Designing a minibinder against a Companilactobacillus sugar phosphotransferase

The target is protein-N(Pi)-phosphohistidine--sugar phosphotransferase from Companilactobacillus, possibly a single domain of it.

Target sequence: MGLFSRKKVDEFVAPANGKLIHLDKVSDPVFSQKLMGDGFAVAPSDGTIVAPIGGVIGTVFPTKHALMITSKHGLEIMLHLGIDTVELKGKPFEMFIKEGETVKTGQKLATMDLEQIKAAKKDSSIMTIITNSDAVKEMGTFEEKDVLAGDQALDVTIN

Starting binder sequence: MVVPKEILEEFIELMKKLGLKETFEKYIDPETGTLPMSNLREFFRNTKVPKSKELARLLIRAMPH

Folding the sequences together gives this model.
């Protein structure tokens, strides 16, 4: 009976100012084919990065181009800063959080230097990827639009 | 930037199970035995590979730590 069901929903926000786009629009086929999971992207207009969802920070990759978050409902999220930006060896990135830290949705996590990434001829798109697809009951829909960091982006219902 | 060798071995095993081993091996540098990340992306650009948890885990592990 649906009257007494409790729906578990993680409400994702845009991790940066820019343009919210569907994941299939990014240039890298690993992301655009959703081979690591479904999600969304932001083409950023500015380099301030906030948590797309609250939770516990997992791995912060040594080159600082990506990090993991576990949401309160158990989604495992990869926040990936740019495409091929691992090759920049951390130079564009500053992290303000560490593995094990609890963060709130919209909390500032990092900065990325968009000019360095552009100078290196790399795509600055920021991917928010749910890597444990089995936990997802329903991926919400969204329209591509201009966003500020913290604007609603995607709702995900969990099993 | 190259896929770590232990992860490359796991990719080869996965592709063998999918009947894609010969196609995948064309992207491995025959002199060094390594797989550049750019070649891995080109493989996925040219080859439809079924999604799976195993593939997702290998791709996540192929990212630098």

All structures and binding outcomes here are computed predictions, not measurements.

Round 1. The L59G variant is predicted to be a much weaker binder than its parent, the best design so far, which at this point is the starting sequence. Leu59, in the binder's fourth helix, lies against the target's Val30, Leu35 and Met36. With glycine there, the complex cannot be modelled reliably. Losing the side chain probably leaves this hydrophobic patch uncovered and may loosen the helix.

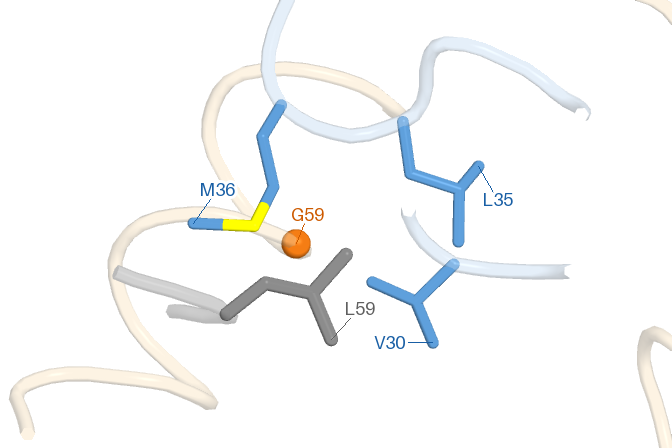
L59G beside target Val30, Leu35 and Met36, with the old side chain in gray, the new in orange and target residues in blue. Dashes in these pictures mark polar contacts in a single prediction; the text counts only contacts that most of the models share.

Round 2. Compared with the parent, L59V comes out far worse in predicted binding. Again no dependable binding arrangement emerges. Valine is hydrophobic, but it is shorter than leucine and branches next to the backbone, so it may fit the patch poorly.

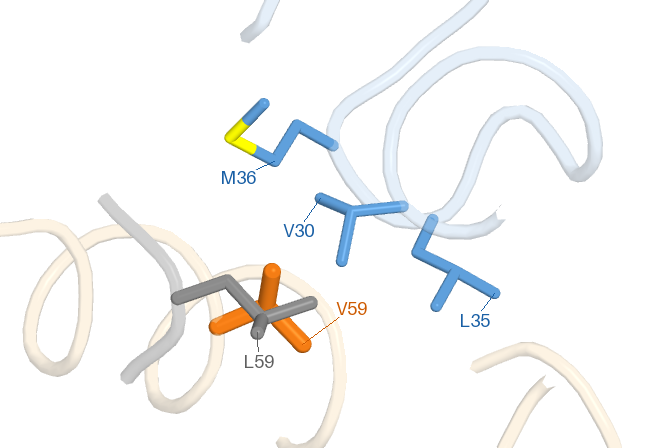
L59V with target Val30, Leu35 and Met36.

Round 3. The R41L mutation reduces predicted binding. Arg41, in the binder's third helix, rests on target Asp28 and Pro29 and forms salt bridges with Asp28 and Asp84. Leucine only grazes this area, and binder Met63 also loses touch with target His80. An uncharged side chain is probably a poor partner for the two carboxylates.

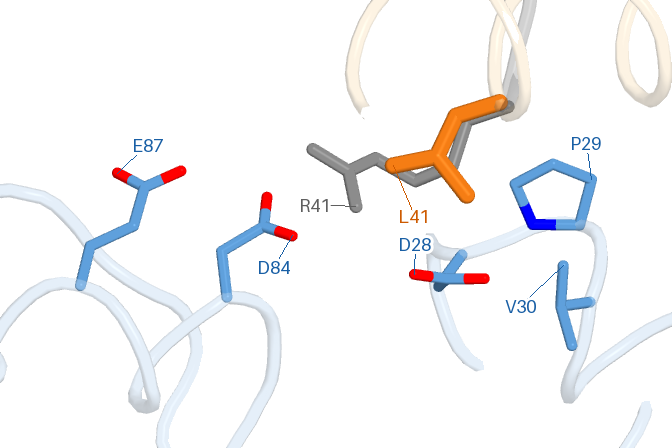
R41L with target Asp28, Pro29, Val30, Asp84 and Glu87.

Round 4. For K51R, the prediction is essentially no change in affinity. Lys51, in a binder loop, lies against target Lys34, and arginine keeps that contact while also reaching Leu35. The two long, basic side chains appear interchangeable here, and the parent keeps lysine.

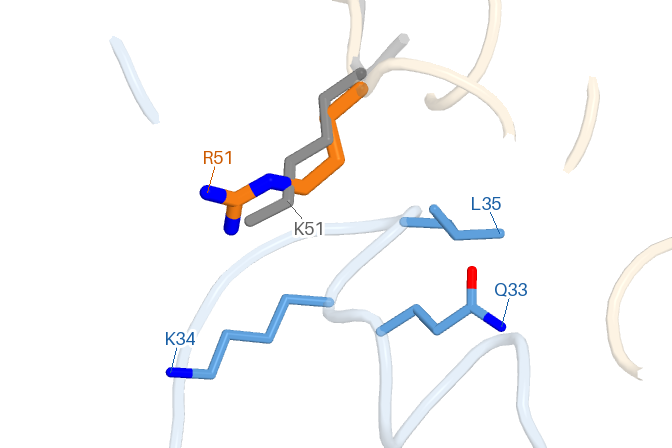
K51R with target Gln33, Lys34 and Leu35.

Round 5. The M63Y variant is expected to be a stronger binder than the parent. Met63, in the fourth helix, touches target Phe31, Met36, Phe61, Met78 and His80. Tyrosine keeps the first two, adds Val30 and Asp28, and hydrogen-bonds to Asp28, which loses its salt bridge with binder Arg41. Binder Phe44 gains target Val30, while binder Pro64 trades target Val86 for Phe61 and a backbone hydrogen bond to target His65. A ring with a polar tip plausibly suits this border between hydrophobic and acidic surface. M63Y is carried forward.

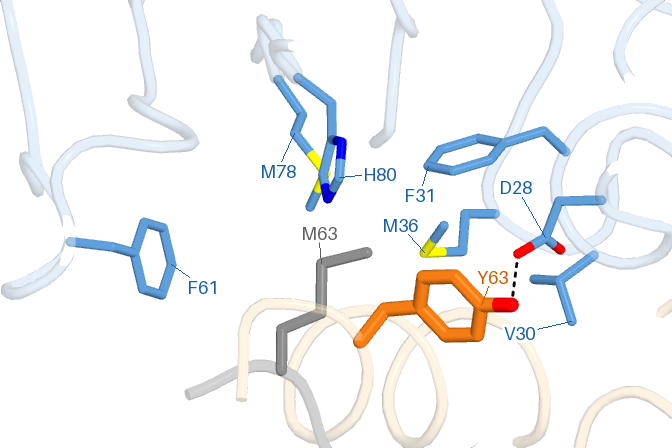
M63Y with target Asp28, Val30, Phe31, Met36, Phe61, Met78 and His80.

Round 6. Against the new parent, F44S fares far worse in predicted binding. Phe44, in the third helix, covers target Pro29, Val30 and Leu35. Serine keeps Pro29 and the backbone hydrogen bond to target Gln33, but loses the other two. Binder Arg41 regains its bridge to target Asp28, which apparently cannot replace the lost hydrophobic cover.

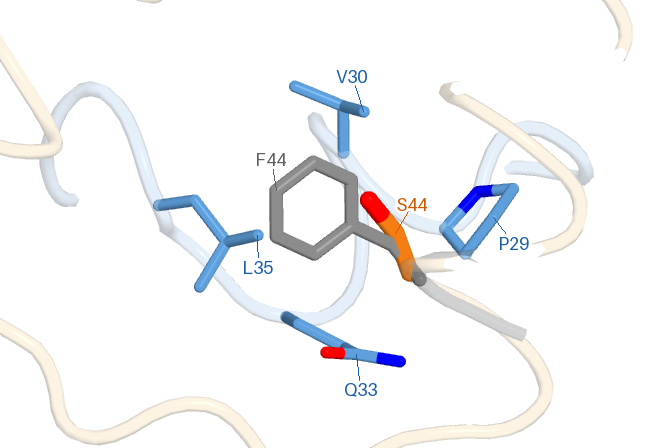
F44S with target Pro29, Val30, Gln33 and Leu35.

Round 7. The Y63L mutation sharply reduces modelled binding. Of tyrosine's target partners, leucine retains only Met36, giving up Val30, Phe31 and the hydrogen bond to Asp28. Binder Arg41 pairs with Asp28 again, but binder Phe44 slips off Val30. Position 63 seems to need reach as well as hydrophobicity.

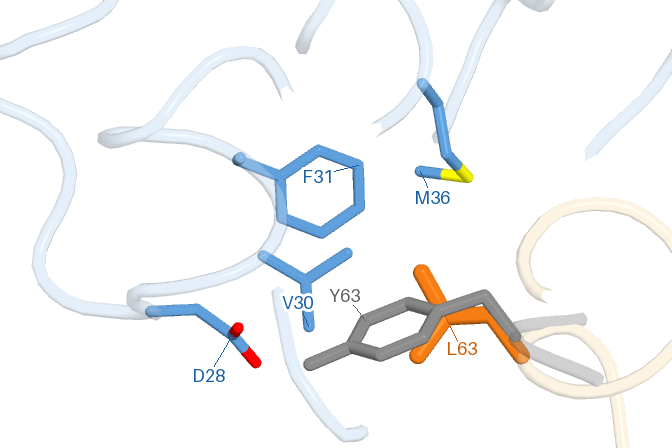
Y63L with target Asp28, Val30, Phe31 and Met36.

Round 8. For R45Y, the predicted outcome is a loss of affinity. Arginine and tyrosine at this third-helix position both lie against target Pro29, and the bridge from binder Arg41 to target Asp28 returns. These contacts do not explain the loss, though removing a positive charge near an acidic surface could contribute.

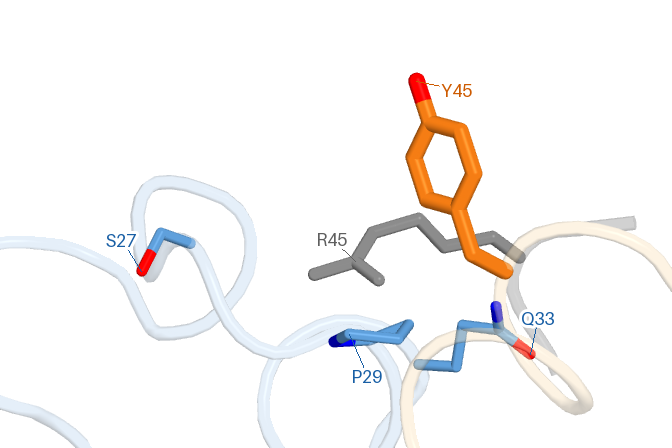
R45Y with target Ser27, Pro29 and Gln33.

Round 9. The R41M variant is predicted to bind far more weakly than the parent. Arg41 now touches target Asp28, Pro29 and Asp84, forming a salt bridge with Asp84, whereas methionine touches only Val30. Together with R41L, this suggests that the site needs a positive charge, which a flexible hydrophobic chain cannot supply.

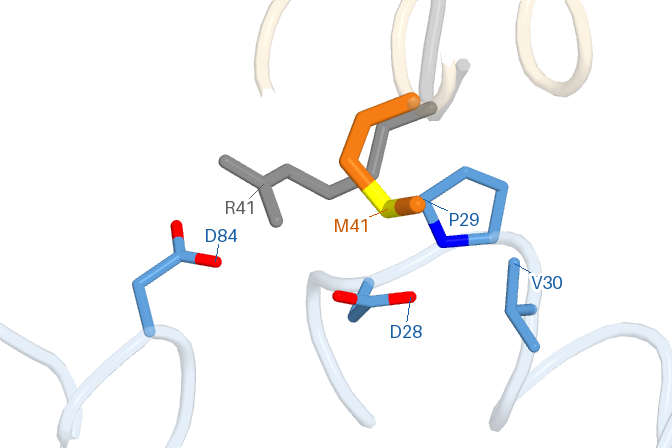
R41M with target Asp28, Pro29, Val30 and Asp84.

Round 10. Relative to the parent, K51N is worse in computed binding. In this parent, Lys51 donates a hydrogen bond to the backbone of target Gln33. Asparagine merely brushes Gln33, Lys34 and Leu35. Since arginine is tolerated in round 4, length, perhaps along with charge, seems to let this loop position engage the target.

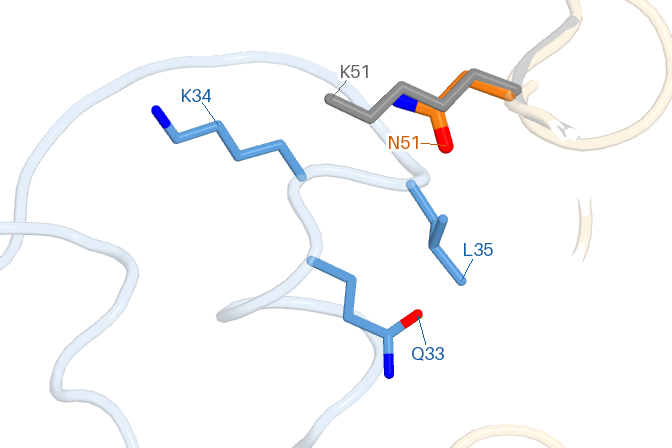
K51N with target Gln33, Lys34 and Leu35.

Round 11. The effect of L59I is to lower predicted binding greatly. Isoleucine meets the same target residues as leucine, Val30, Leu35 and Met36, although binder Tyr63 no longer nestles against target Asp28. So small a change in contacts hardly accounts for so large a loss. As with valine, branching beside the backbone may disturb the helix or its fit.

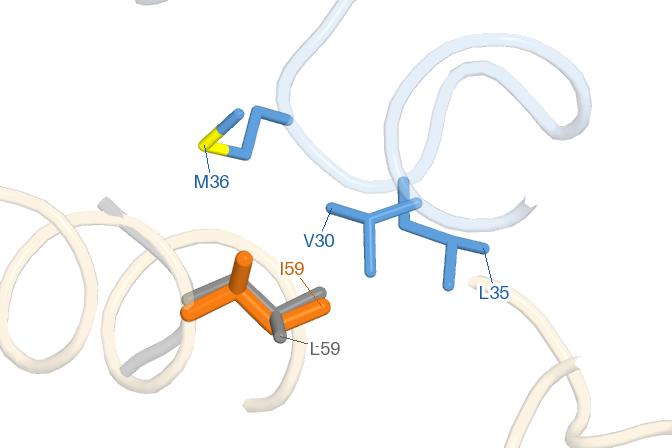
L59I with target Val30, Leu35 and Met36.

Round 12. For A56M, the prediction is a large loss of affinity. Ala56, in the fourth helix, touches target Met36, and methionine finds no further partner. Binder Met1 gains target Val86, binder Lys51 gains target Leu35, and the Arg41 bridge to target Asp28 reappears, while binder Lys53 stops resting on target Asp134. The contacts offer no clear cause, but the added nonpolar bulk may be ill matched to its surroundings.

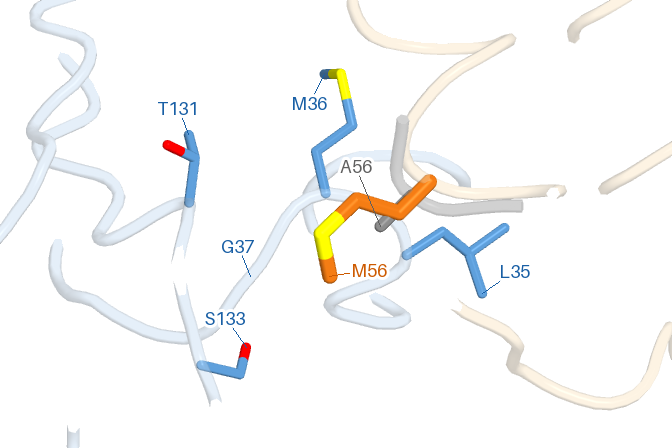
A56M with target Leu35, Met36, Gly37, Thr131 and Ser133.

Round 13. The A56K variant is modelled as a stronger binder than the parent. Lysine keeps the contact with target Met36 and adds hydrogen bonds to the target's Ser133 and the backbone of Thr131. The shifts at binder Met1, Lys51 and Lys53 match those seen with methionine, so they are unlikely to explain the gain. A long side chain seems to pay here when its tip can bond to those polar groups. A56K joins M63Y in the parent.

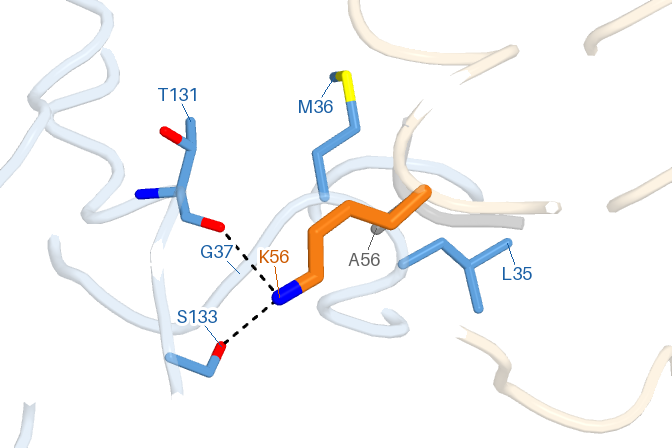
A56K with target Leu35, Met36, Gly37, Thr131 and Ser133.

Round 14. Set against this parent, P64L comes out better in predicted binding. Pro64, at the end of the fourth helix, touches target Phe61, and leucine reaches both Phe61 and Met78. The backbone hydrogen bond to target His65 passes from binder position 64 to Tyr63. Fuller hydrophobic cover is the likely benefit, perhaps helped by removing proline's constraint on the helix. P64L is kept.

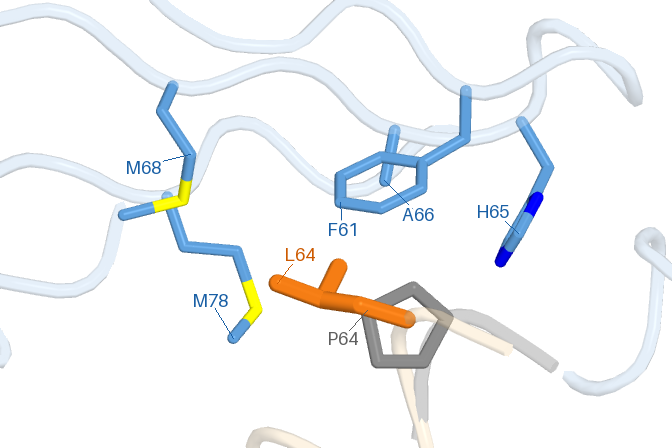
P64L with target Phe61, His65, Ala66, Met68 and Met78.

Round 15. The I60M mutation does essentially nothing to predicted binding. Ile60, in the fourth helix, contacts target Met36, Met78 and Thr131, and methionine keeps all but Met78. Binder Lys51 exchanges its hydrogen bond to target Gln33 for contact with Lys34. Position 60 appears more forgiving of shape than position 59, and the parent retains isoleucine.

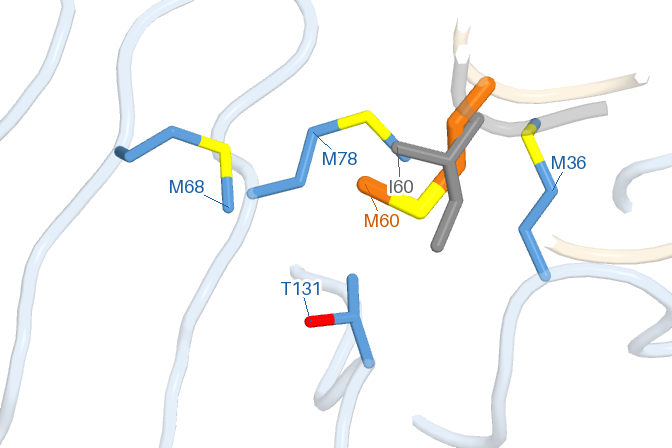
I60M with target Met36, Met68, Met78 and Thr131.

Round 16. For F44Y, the expected outcome is a loss of affinity. Tyrosine preserves phenylalanine's contacts with target Val30 and Leu35 and the backbone hydrogen bond to Gln33, and it adds Pro29. Nothing in these contacts explains the decline. One possibility is that the hydroxyl sheds water without finding a hydrogen-bond partner.

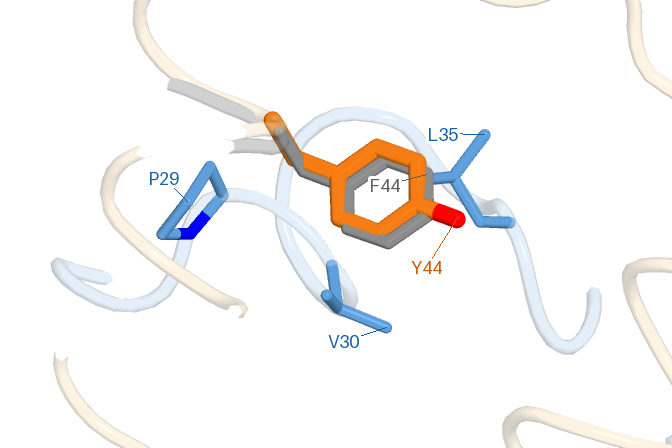
F44Y with target Pro29, Val30 and Leu35.

The best design overall is the one from round 14, carrying A56K, M63Y and P64L. It is predicted to bind far better than the starting design, and its interface is modelled with confidence.

Final binder sequence: MVVPKEILEEFIELMKKLGLKETFEKYIDPETGTLPMSNLREFFRNTKVPKSKELKRLLIRAYLH

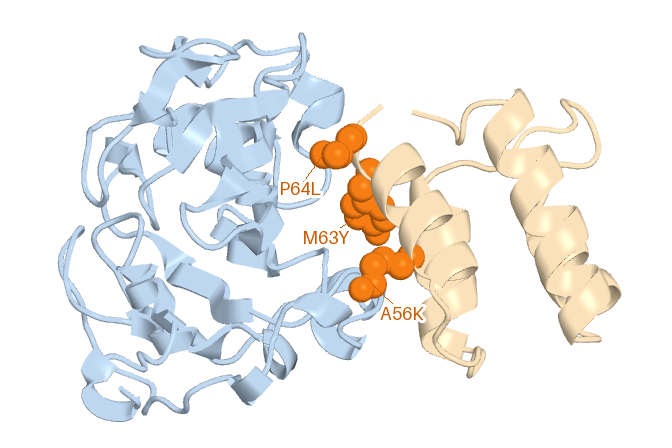
The whole final complex, with the target in pale blue, the binder in pale orange and side chains that differ from the start as orange spheres.

The predictions favor a binder that covers the target's hydrophobic patch of Val30, Phe31, Leu35 and Met36 with closely fitting side chains. On the binder, that means phenylalanine at 44, leucine at 59 and tyrosine at 63, whose hydroxyl also reaches target Asp28. Leucine at 64 extends the cover to target Phe61 and Met78, and either isoleucine or methionine serves at 60. Around this core, the predictions favor long, basic side chains: arginine at 41 for target Asp84, arginine at 45 beside Pro29, lysine or arginine at 51 near Gln33 and Lys34, and lysine at 56 for Thr131 and Ser133. They disfavor shrinking or β-branching binder Leu59, putting serine or tyrosine at 44 or leucine at 63, and placing uncharged residues at those basic positions, above all methionine at 41 or 56.